Q: Which surface of the quinol monooxygenase YgiN does this nanobody cover? Here are the sequences.

Target: MIVIAGFYRFPVDQLEAVRPAMAKMIELSRAEPGCSHYAFSHDVVEPGLVRVSEAWQDEDALQAHATSAHMAEWRAASAAHGIHDRTITAYEVSGSRSL

Starting nanobody: QVQLQESGGGLVQAGGSLRLSCAASGRTSGIEAMGWFRQAPGKEREFVAAVVWNSGTTYNADSVKGRFTISRDNAKNTVSLQMNSLKPEDTAVYYCAAQVLLDNGFEEFDYWGQGTQVTVSS

The predicted pose of the binder on its target:
Amino acid sequence: MIVIAGFYRFPVDQLEAVRPAMAKMIELSRAEPGCSHYAFSHDVVEPGLVRVSEAWQDEDALQAHATSAHMAEWRAASAAHGIHDRTITAYEVSGSRSL
Amino acid sequence: QVQLQESGGGLVQAGGSLRLSCAASGRTSGIEAMGWFRQAPGKEREFVAAVVWNSGTTYNADSVKGRFTISRDNAKNTVSLQMNSLKPEDTAVYYCAAQVLLDNGFEEFDYWGQGTQVTVSS
């Protein structure tokens, strides 16, 4: 299983304008067969900081996501709204448990 | 591994038009989007327009909506920007940019042209 954690930044005045594109990206990503988790979240302390968390079955699922039509749409839409400071890390995990 | 070459910049009167063109060469098979950014003196680079390569979906900055039209020719790996009703505030260096799918698959616009000057006189 692969867990994605990280963040992007947006100008604060662009957050409402990009929200429909974020919602669509989340909806379509959650519908992918190998996706068990996909979310964007506003950071409660830093305005314009958007946290990203994802979980993918394997590398093939993540690669299918990376080459998807909705990912291509997201890259262009997010650039149009001033996305910057992209910091995304993939973690290969050996297991998980509820806390 | 992608080279971008802009053309079509120049000096034009307010209310006039210009057409910018950008040709991509090299490893172009991974192009996901192409677009235009601009930078006026003393300002940050700002988004102008982009097109998603396979779908043809376009995005325009609010400041140019209705005046600028982006188009693509997938066979020639070119993107064009038709700029109509030009204003002095459109004066900037215009950069062609491309998003290319790499091993990470999450890149922003990664490849940039040298830029072409557009000057709109009042």

A: It covers a mostly helical, alanine-rich patch. Target E73 accepts hydrogen bonds from CDR2, target R75 meets CDR1 and CDR3, and the binder's framework F47 rests on target A79 and A80. Numbering runs sequentially along each chain rather than by an antibody scheme. None of these binders has been made or assayed; structures and outcomes alike are predictions.

Q: The first variant of the binder is A33I/N104F. What happens?

A: Neither A33 in CDR1 nor N104 in CDR3 has a lasting contact with the target. The variant ranks better and becomes the running best. I33 lies against target R75 and A76, while F104 has no steady partner in this model and binder F109 leaves target A79. Isoleucine may fill space that alanine leaves empty, though the pair shares the credit.

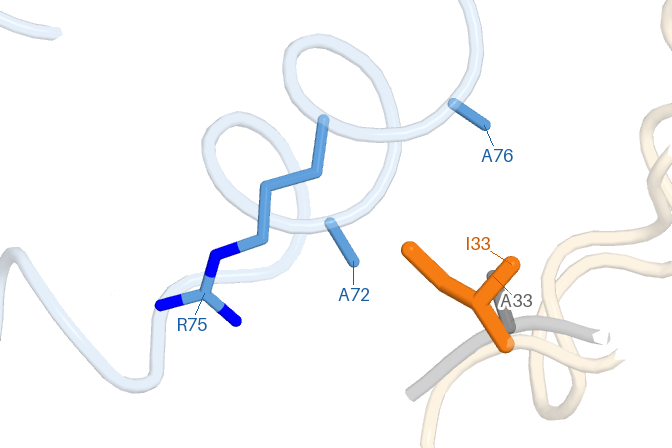
A33I beside target A72, R75 and A76, with the old side chain gray, the new one orange and target residues blue. In every panel, a dashed line is a polar contact in that particular model; a bond that most other predictions lack is treated as absent in the text.

Q: What about G30S/T57N?

A: G30 makes no regular contact, while T57 in CDR2 touches and hydrogen-bonds to target E73. The predicted gain is large, and both substitutions are kept. N57 makes the same kinds of contact, S30 makes none, and binder D62 gains a hydrogen bond to target Q14. These modest changes do not explain the size of the gain.

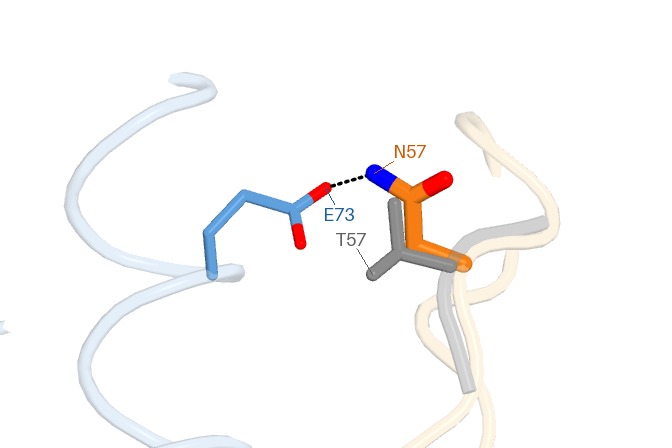
T57N next to target E73.

Q: And E32Q/Q99G?

A: E32 forms a salt bridge with target R75, which Q99 in CDR3 only grazes. Predicted affinity increases, making this the running best. Q32 hydrogen-bonds to R75 and rests on target A72. The backbones of binder V100 and E108 now bond to R75 too, and E108 reaches target A79, although the bond to Q14 disappears. Glycine may let CDR3 settle around the arginine, with neutral partners replacing the charged one.

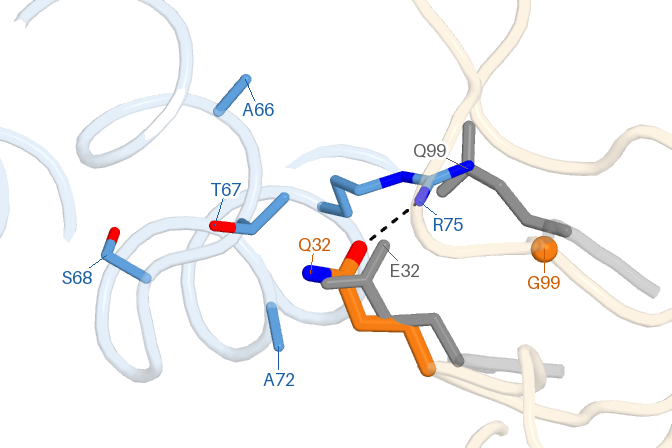
E32Q and Q99G with target A66, T67, S68, A72 and R75.

Q: How does S55N/Y59F/L101D fare?

A: In CDR2, S55 and Y59 both hydrogen-bond to target E73, and the tyrosine ring covers target A76 and A77. L101 sits on target T67. The variant ranks worse and is dropped. N55 and D101 retain their positions' contacts, and F59 still covers the alanines but cannot bond to E73. The missing hydroxyl is a plausible cause, though it is not isolated here.

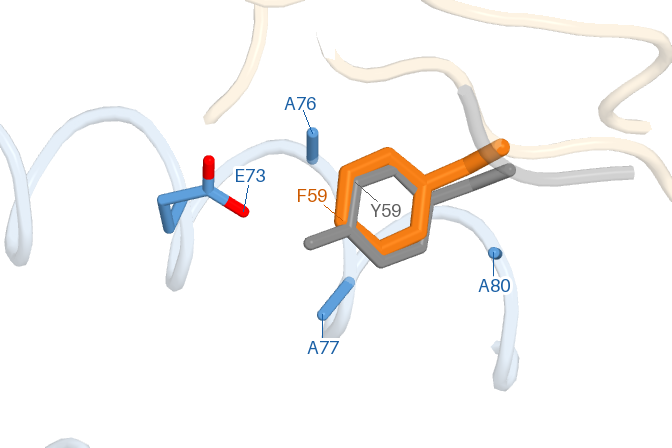
Y59F with target E73, A76, A77 and A80.

Q: What does G105W/D110A do in CDR3?

A: The G105 backbone bonds to target R86, and D110 has a salt bridge with target R75. This is a predicted loss, so the running best stands. W105 reaches target L62 and A66, but A110 has no partner, and binder E108 trades its contacts with target R75, A79 and I83 for a salt bridge to R86. The added hydrophobic contact probably cannot repay a looser grip on R75.

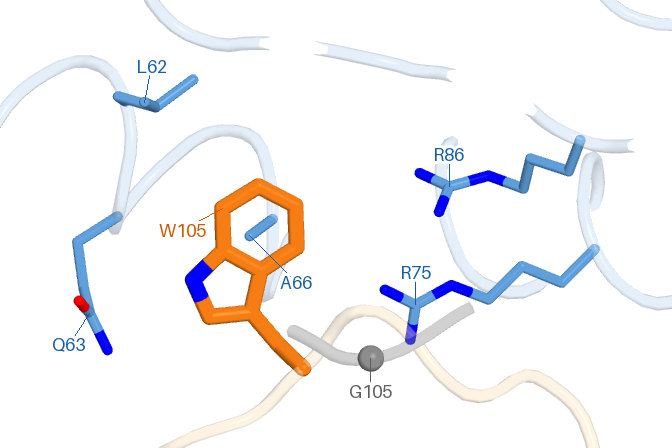
G105W with target L62, Q63, A66, R75 and R86, the old binder superimposed on the new pose.

Q: And L101T/L102D/E107G?

A: L101 rests on target T67, while L102 and E107 only brush target Q63 and R75, respectively. The variant ranks better, and all three substitutions carry forward. T101 keeps the T67 contact, D102 has no steady partner, and the G107 backbone bonds to R75, while binder E108 leaves target A79. Glycine's flexibility may help turn a backbone carbonyl toward the arginine.

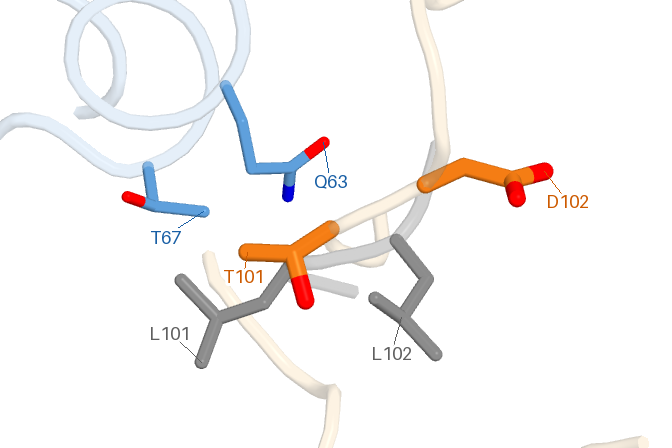
L101T and L102D near target Q63 and T67.

Q: What comes of Q32Y/V52I/F106Q?

A: Q32 touches target A72 and hydrogen-bonds to target R75 and the A66 backbone. V52 in CDR2 sits against target A72 and E73, and the F106 backbone bonds to target R86. Predicted affinity decreases sharply, and the variant is discarded. Y32 still bonds to R75 but not A66, I52 keeps valine's partners, and Q106 scarcely reaches R86. Binder V100 also loses its bond to R75. Extra bulk near the helix may displace the loops, or the loss of phenylalanine may unsettle CDR3.

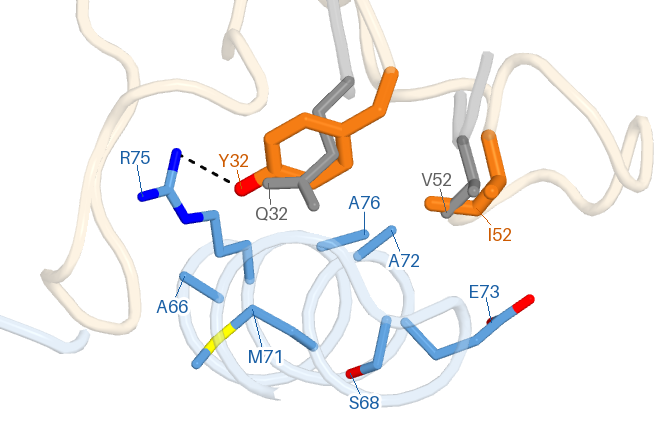
Q32Y and V52I with target A66, S68, M71, A72, E73, R75 and A76.

Q: How about V52Y/F104Y?

A: V52 touches target A72 and E73, and in the running best F104 lies on target E59 and L62. The variant ranks far worse and is not kept. Y52 touches the same residues, but binder S55 and N57 both lose E73. New backbone bonds from Y104, G105 and F106 to target R86, R75 and Y8, respectively, do not rescue it. The large ring at 52 probably pries CDR2 off the glutamate.

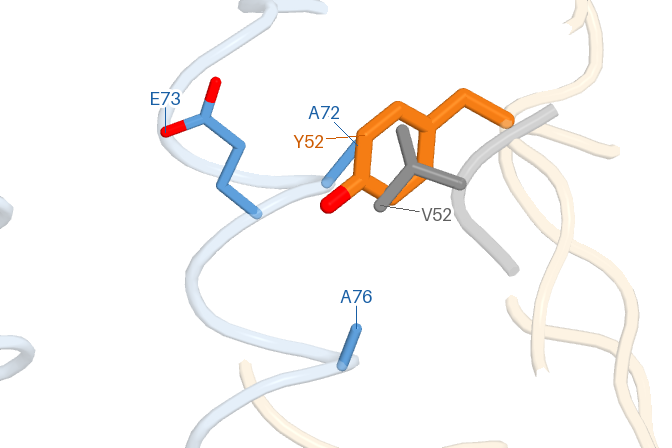
V52Y beside target A72, E73 and A76.

Q: What is predicted for S55N/N57T?

A: Both original residues hydrogen-bond to target E73, and N57 also leans against it. The result is a predicted loss, so both stay. N55 keeps a bond, but T57 hardly meets E73, and binder Y59 loses its bond to it. Together with the earlier gain that includes T57N, this suggests asparagine at 57 better organizes the donors around the carboxylate.

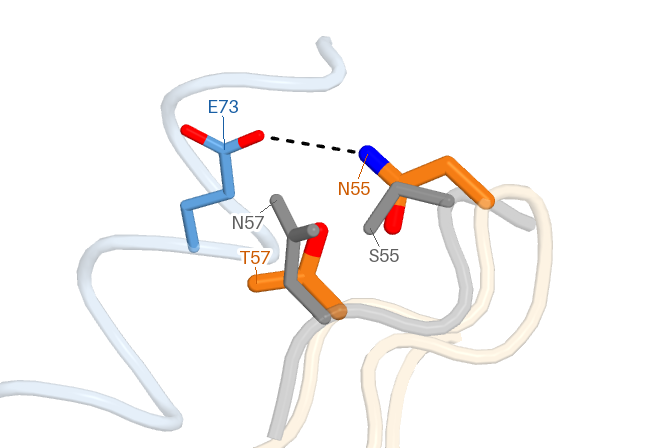
S55N and N57T around target E73.

Q: And F104L/G105T?

A: F104 lies on target E59 and L62, while G105 just skims target R86. Predicted affinity is essentially unchanged, and the running best remains. L104 lightly touches target E59, Q63 and A66, and T105 grazes target R75. This stretch of CDR3 seems able to shift at little cost.

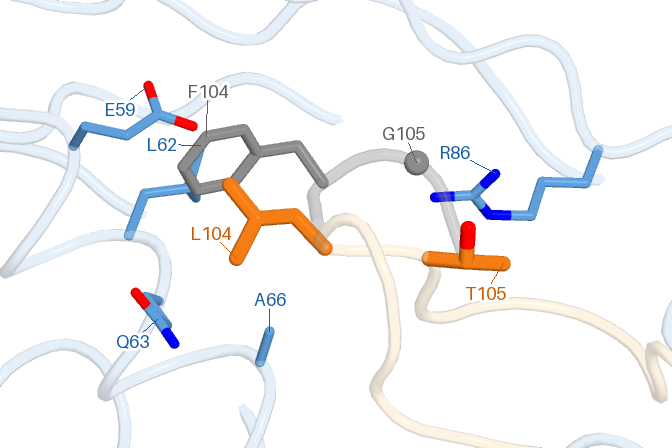
F104L and G105T with target E59, L62, Q63, A66 and R86.

Q: What happens with G99H/D103N?

A: G99 has only a glancing contact with target R75, and D103 has no steady one. The variant ranks worse and is set aside. H99 presses on R75 and hydrogen-bonds to it, N103 stays unengaged, and binder D62 regains target Q14. However, binder Q32, V100 and T101 lose their contacts with target A66, R75 and T67, respectively. A side chain at 99 likely takes up room the surrounding loops need.

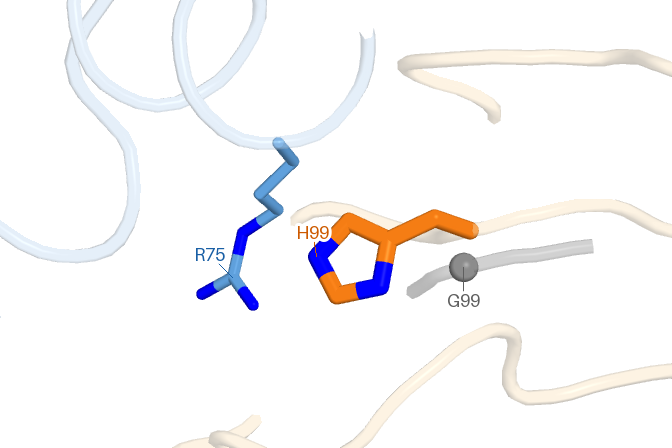
G99H next to target R75.

Q: What about Y59S/G99P?

A: Y59 bonds to target E73 and covers target A76 and A77, while G99 sits at the edge of target R75. The predicted loss is large, and neither substitution is retained. The variant cannot be placed reliably on the target, so its contacts are unknown. Serine lacks the ring and proline restricts the backbone, and either could be responsible.

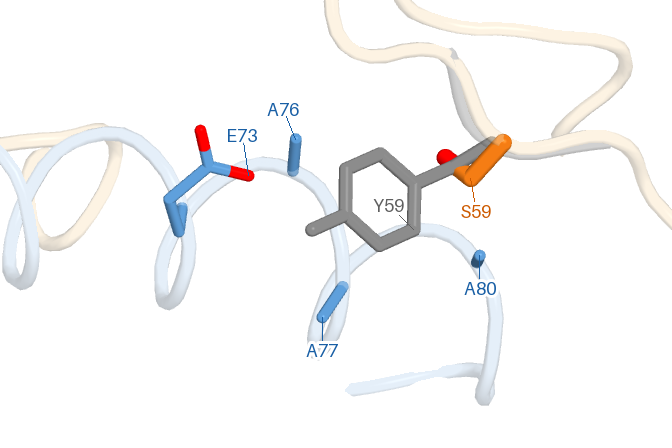
Y59S with target E73, A76, A77 and A80, the variant superimposed on the earlier design's pose.

Q: And Y59N/D110N?

A: Y59 has those same contacts with target E73, A76 and A77, and D110 pairs with target R75. This ranks far worse, leaving the running best in place. Again no dependable binding geometry emerges. One possibility is that the holds on both charged target residues weaken together.

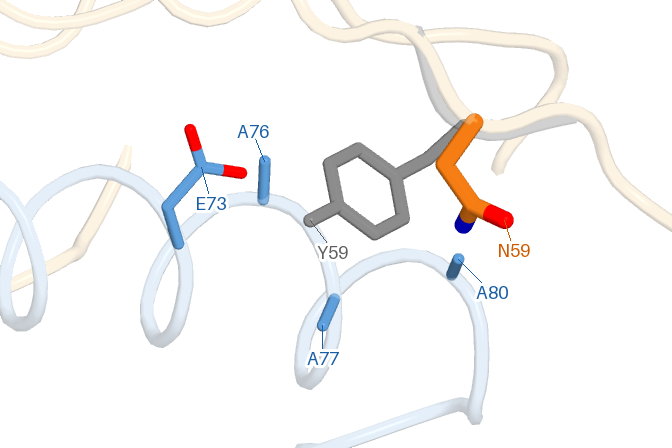
Y59N with target E73, A76, A77 and A80, the variant overlaid on the earlier design's pose.

Q: How does Q32E/F104A compare?

A: Q32 contacts target A66, A72 and R75, and F104 meets target E59 and L62. Predicted affinity decreases, so the pair is dropped. E32 restores the salt bridge with R75 but loses the bond to the A66 backbone, plausibly because glutamate lacks glutamine's amide donor. A104 has no lasting contact, and binder I33 and T101 leave target A72 and T67. Either substitution may contribute.

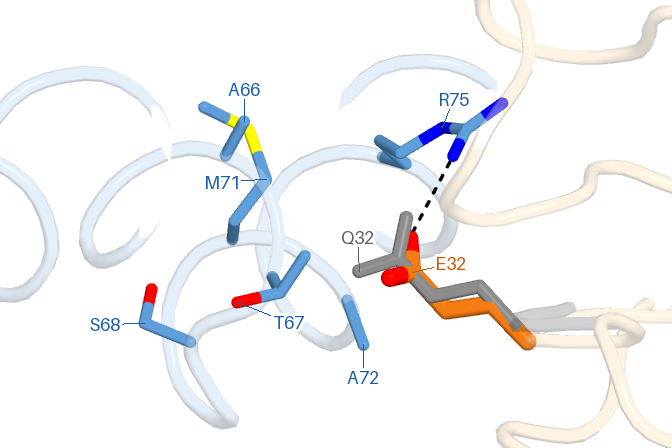
Q32E with target A66, T67, S68, M71, A72 and R75.

Q: What does Y59D/F104L give?

A: Y59 spans target E73, A76 and A77, and F104 rests on target E59 and L62. A large predicted loss rules the variant out. D59 touches target A76, A77 and A80 but has no bond to E73, and L104 meets target L62 and Q63. Since F104L is tolerated alongside G105T, suspicion falls on the aspartate, which puts negative charge on a nonpolar patch near a glutamate.

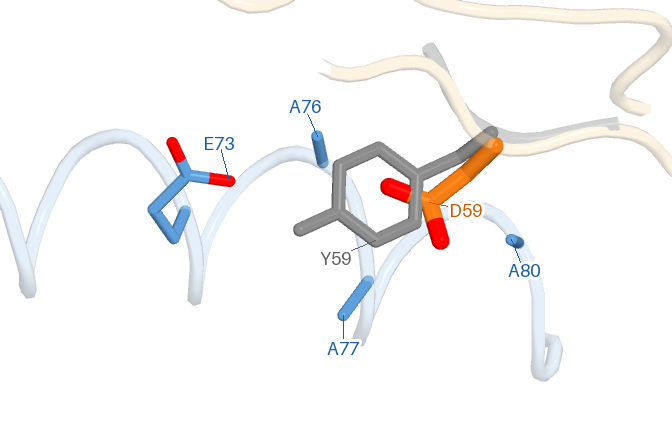
Y59D with target E73, A76, A77 and A80.

Q: And D103S/F104L/G105T?

A: D103 has no regular partner, F104 contacts target E59 and L62, and G105 brushes target R86. The variant ranks about level with the running best and does not replace it. S103 stays unengaged, L104 grazes R86, and the T105 backbone bonds to that arginine. This segment again appears to have several comparable arrangements.

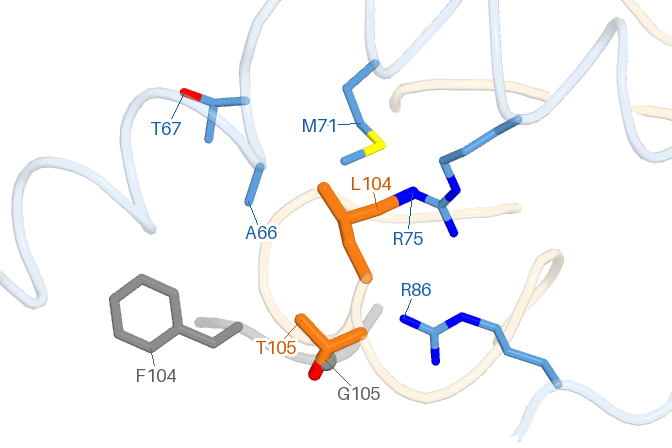
F104L and G105T with target A66, T67, M71, R75 and R86, the old binder overlaid on the new pose.

Q: Which design is best overall?

A: The one carrying G30S/E32Q/A33I/T57N/Q99G/L101T/L102D/N104F/E107G. It ranks far better than the start, and its interface is predicted with confidence.

Final nanobody: QVQLQESGGGLVQAGGSLRLSCAASGRTSSIQIMGWFRQAPGKEREFVAAVVWNSGNTYNADSVKGRFTISRDNAKNTVSLQMNSLKPEDTAVYYCAAGVTDDFGFGEFDYWGQGTQVTVSS

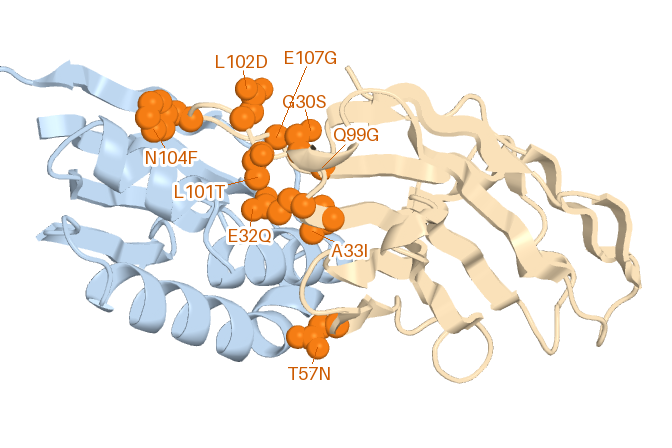
The whole final complex, with the target pale blue, the binder pale orange and side chains that differ from the start as orange spheres.

Q: What does this target want from a binder?

A: The predictions favor surrounding target E73 and R75 with hydrogen bonds while fitting closely over the neighboring alanines. Because the substitutions come in groups, individual roles are inferred.

For target E73, they favor the neutral donors S55, N57 and Y59 on the binder, with the tyrosine ring also covering alanines. Binder I33, F47 and a compact V52 supply further nonpolar contact. For target R75, they favor an amide at binder position 32, an acid at 110, and glycines at 99 and 107, which seem to let the backbone of V100, G107 and E108 approach it.

Binder positions 103 to 105 tolerate moderate changes. The things to avoid are bulky side chains at 32, 52 and 99, replacing the tyrosine at 59, and gaining peripheral contacts at the expense of the bonds to target E73 and R75.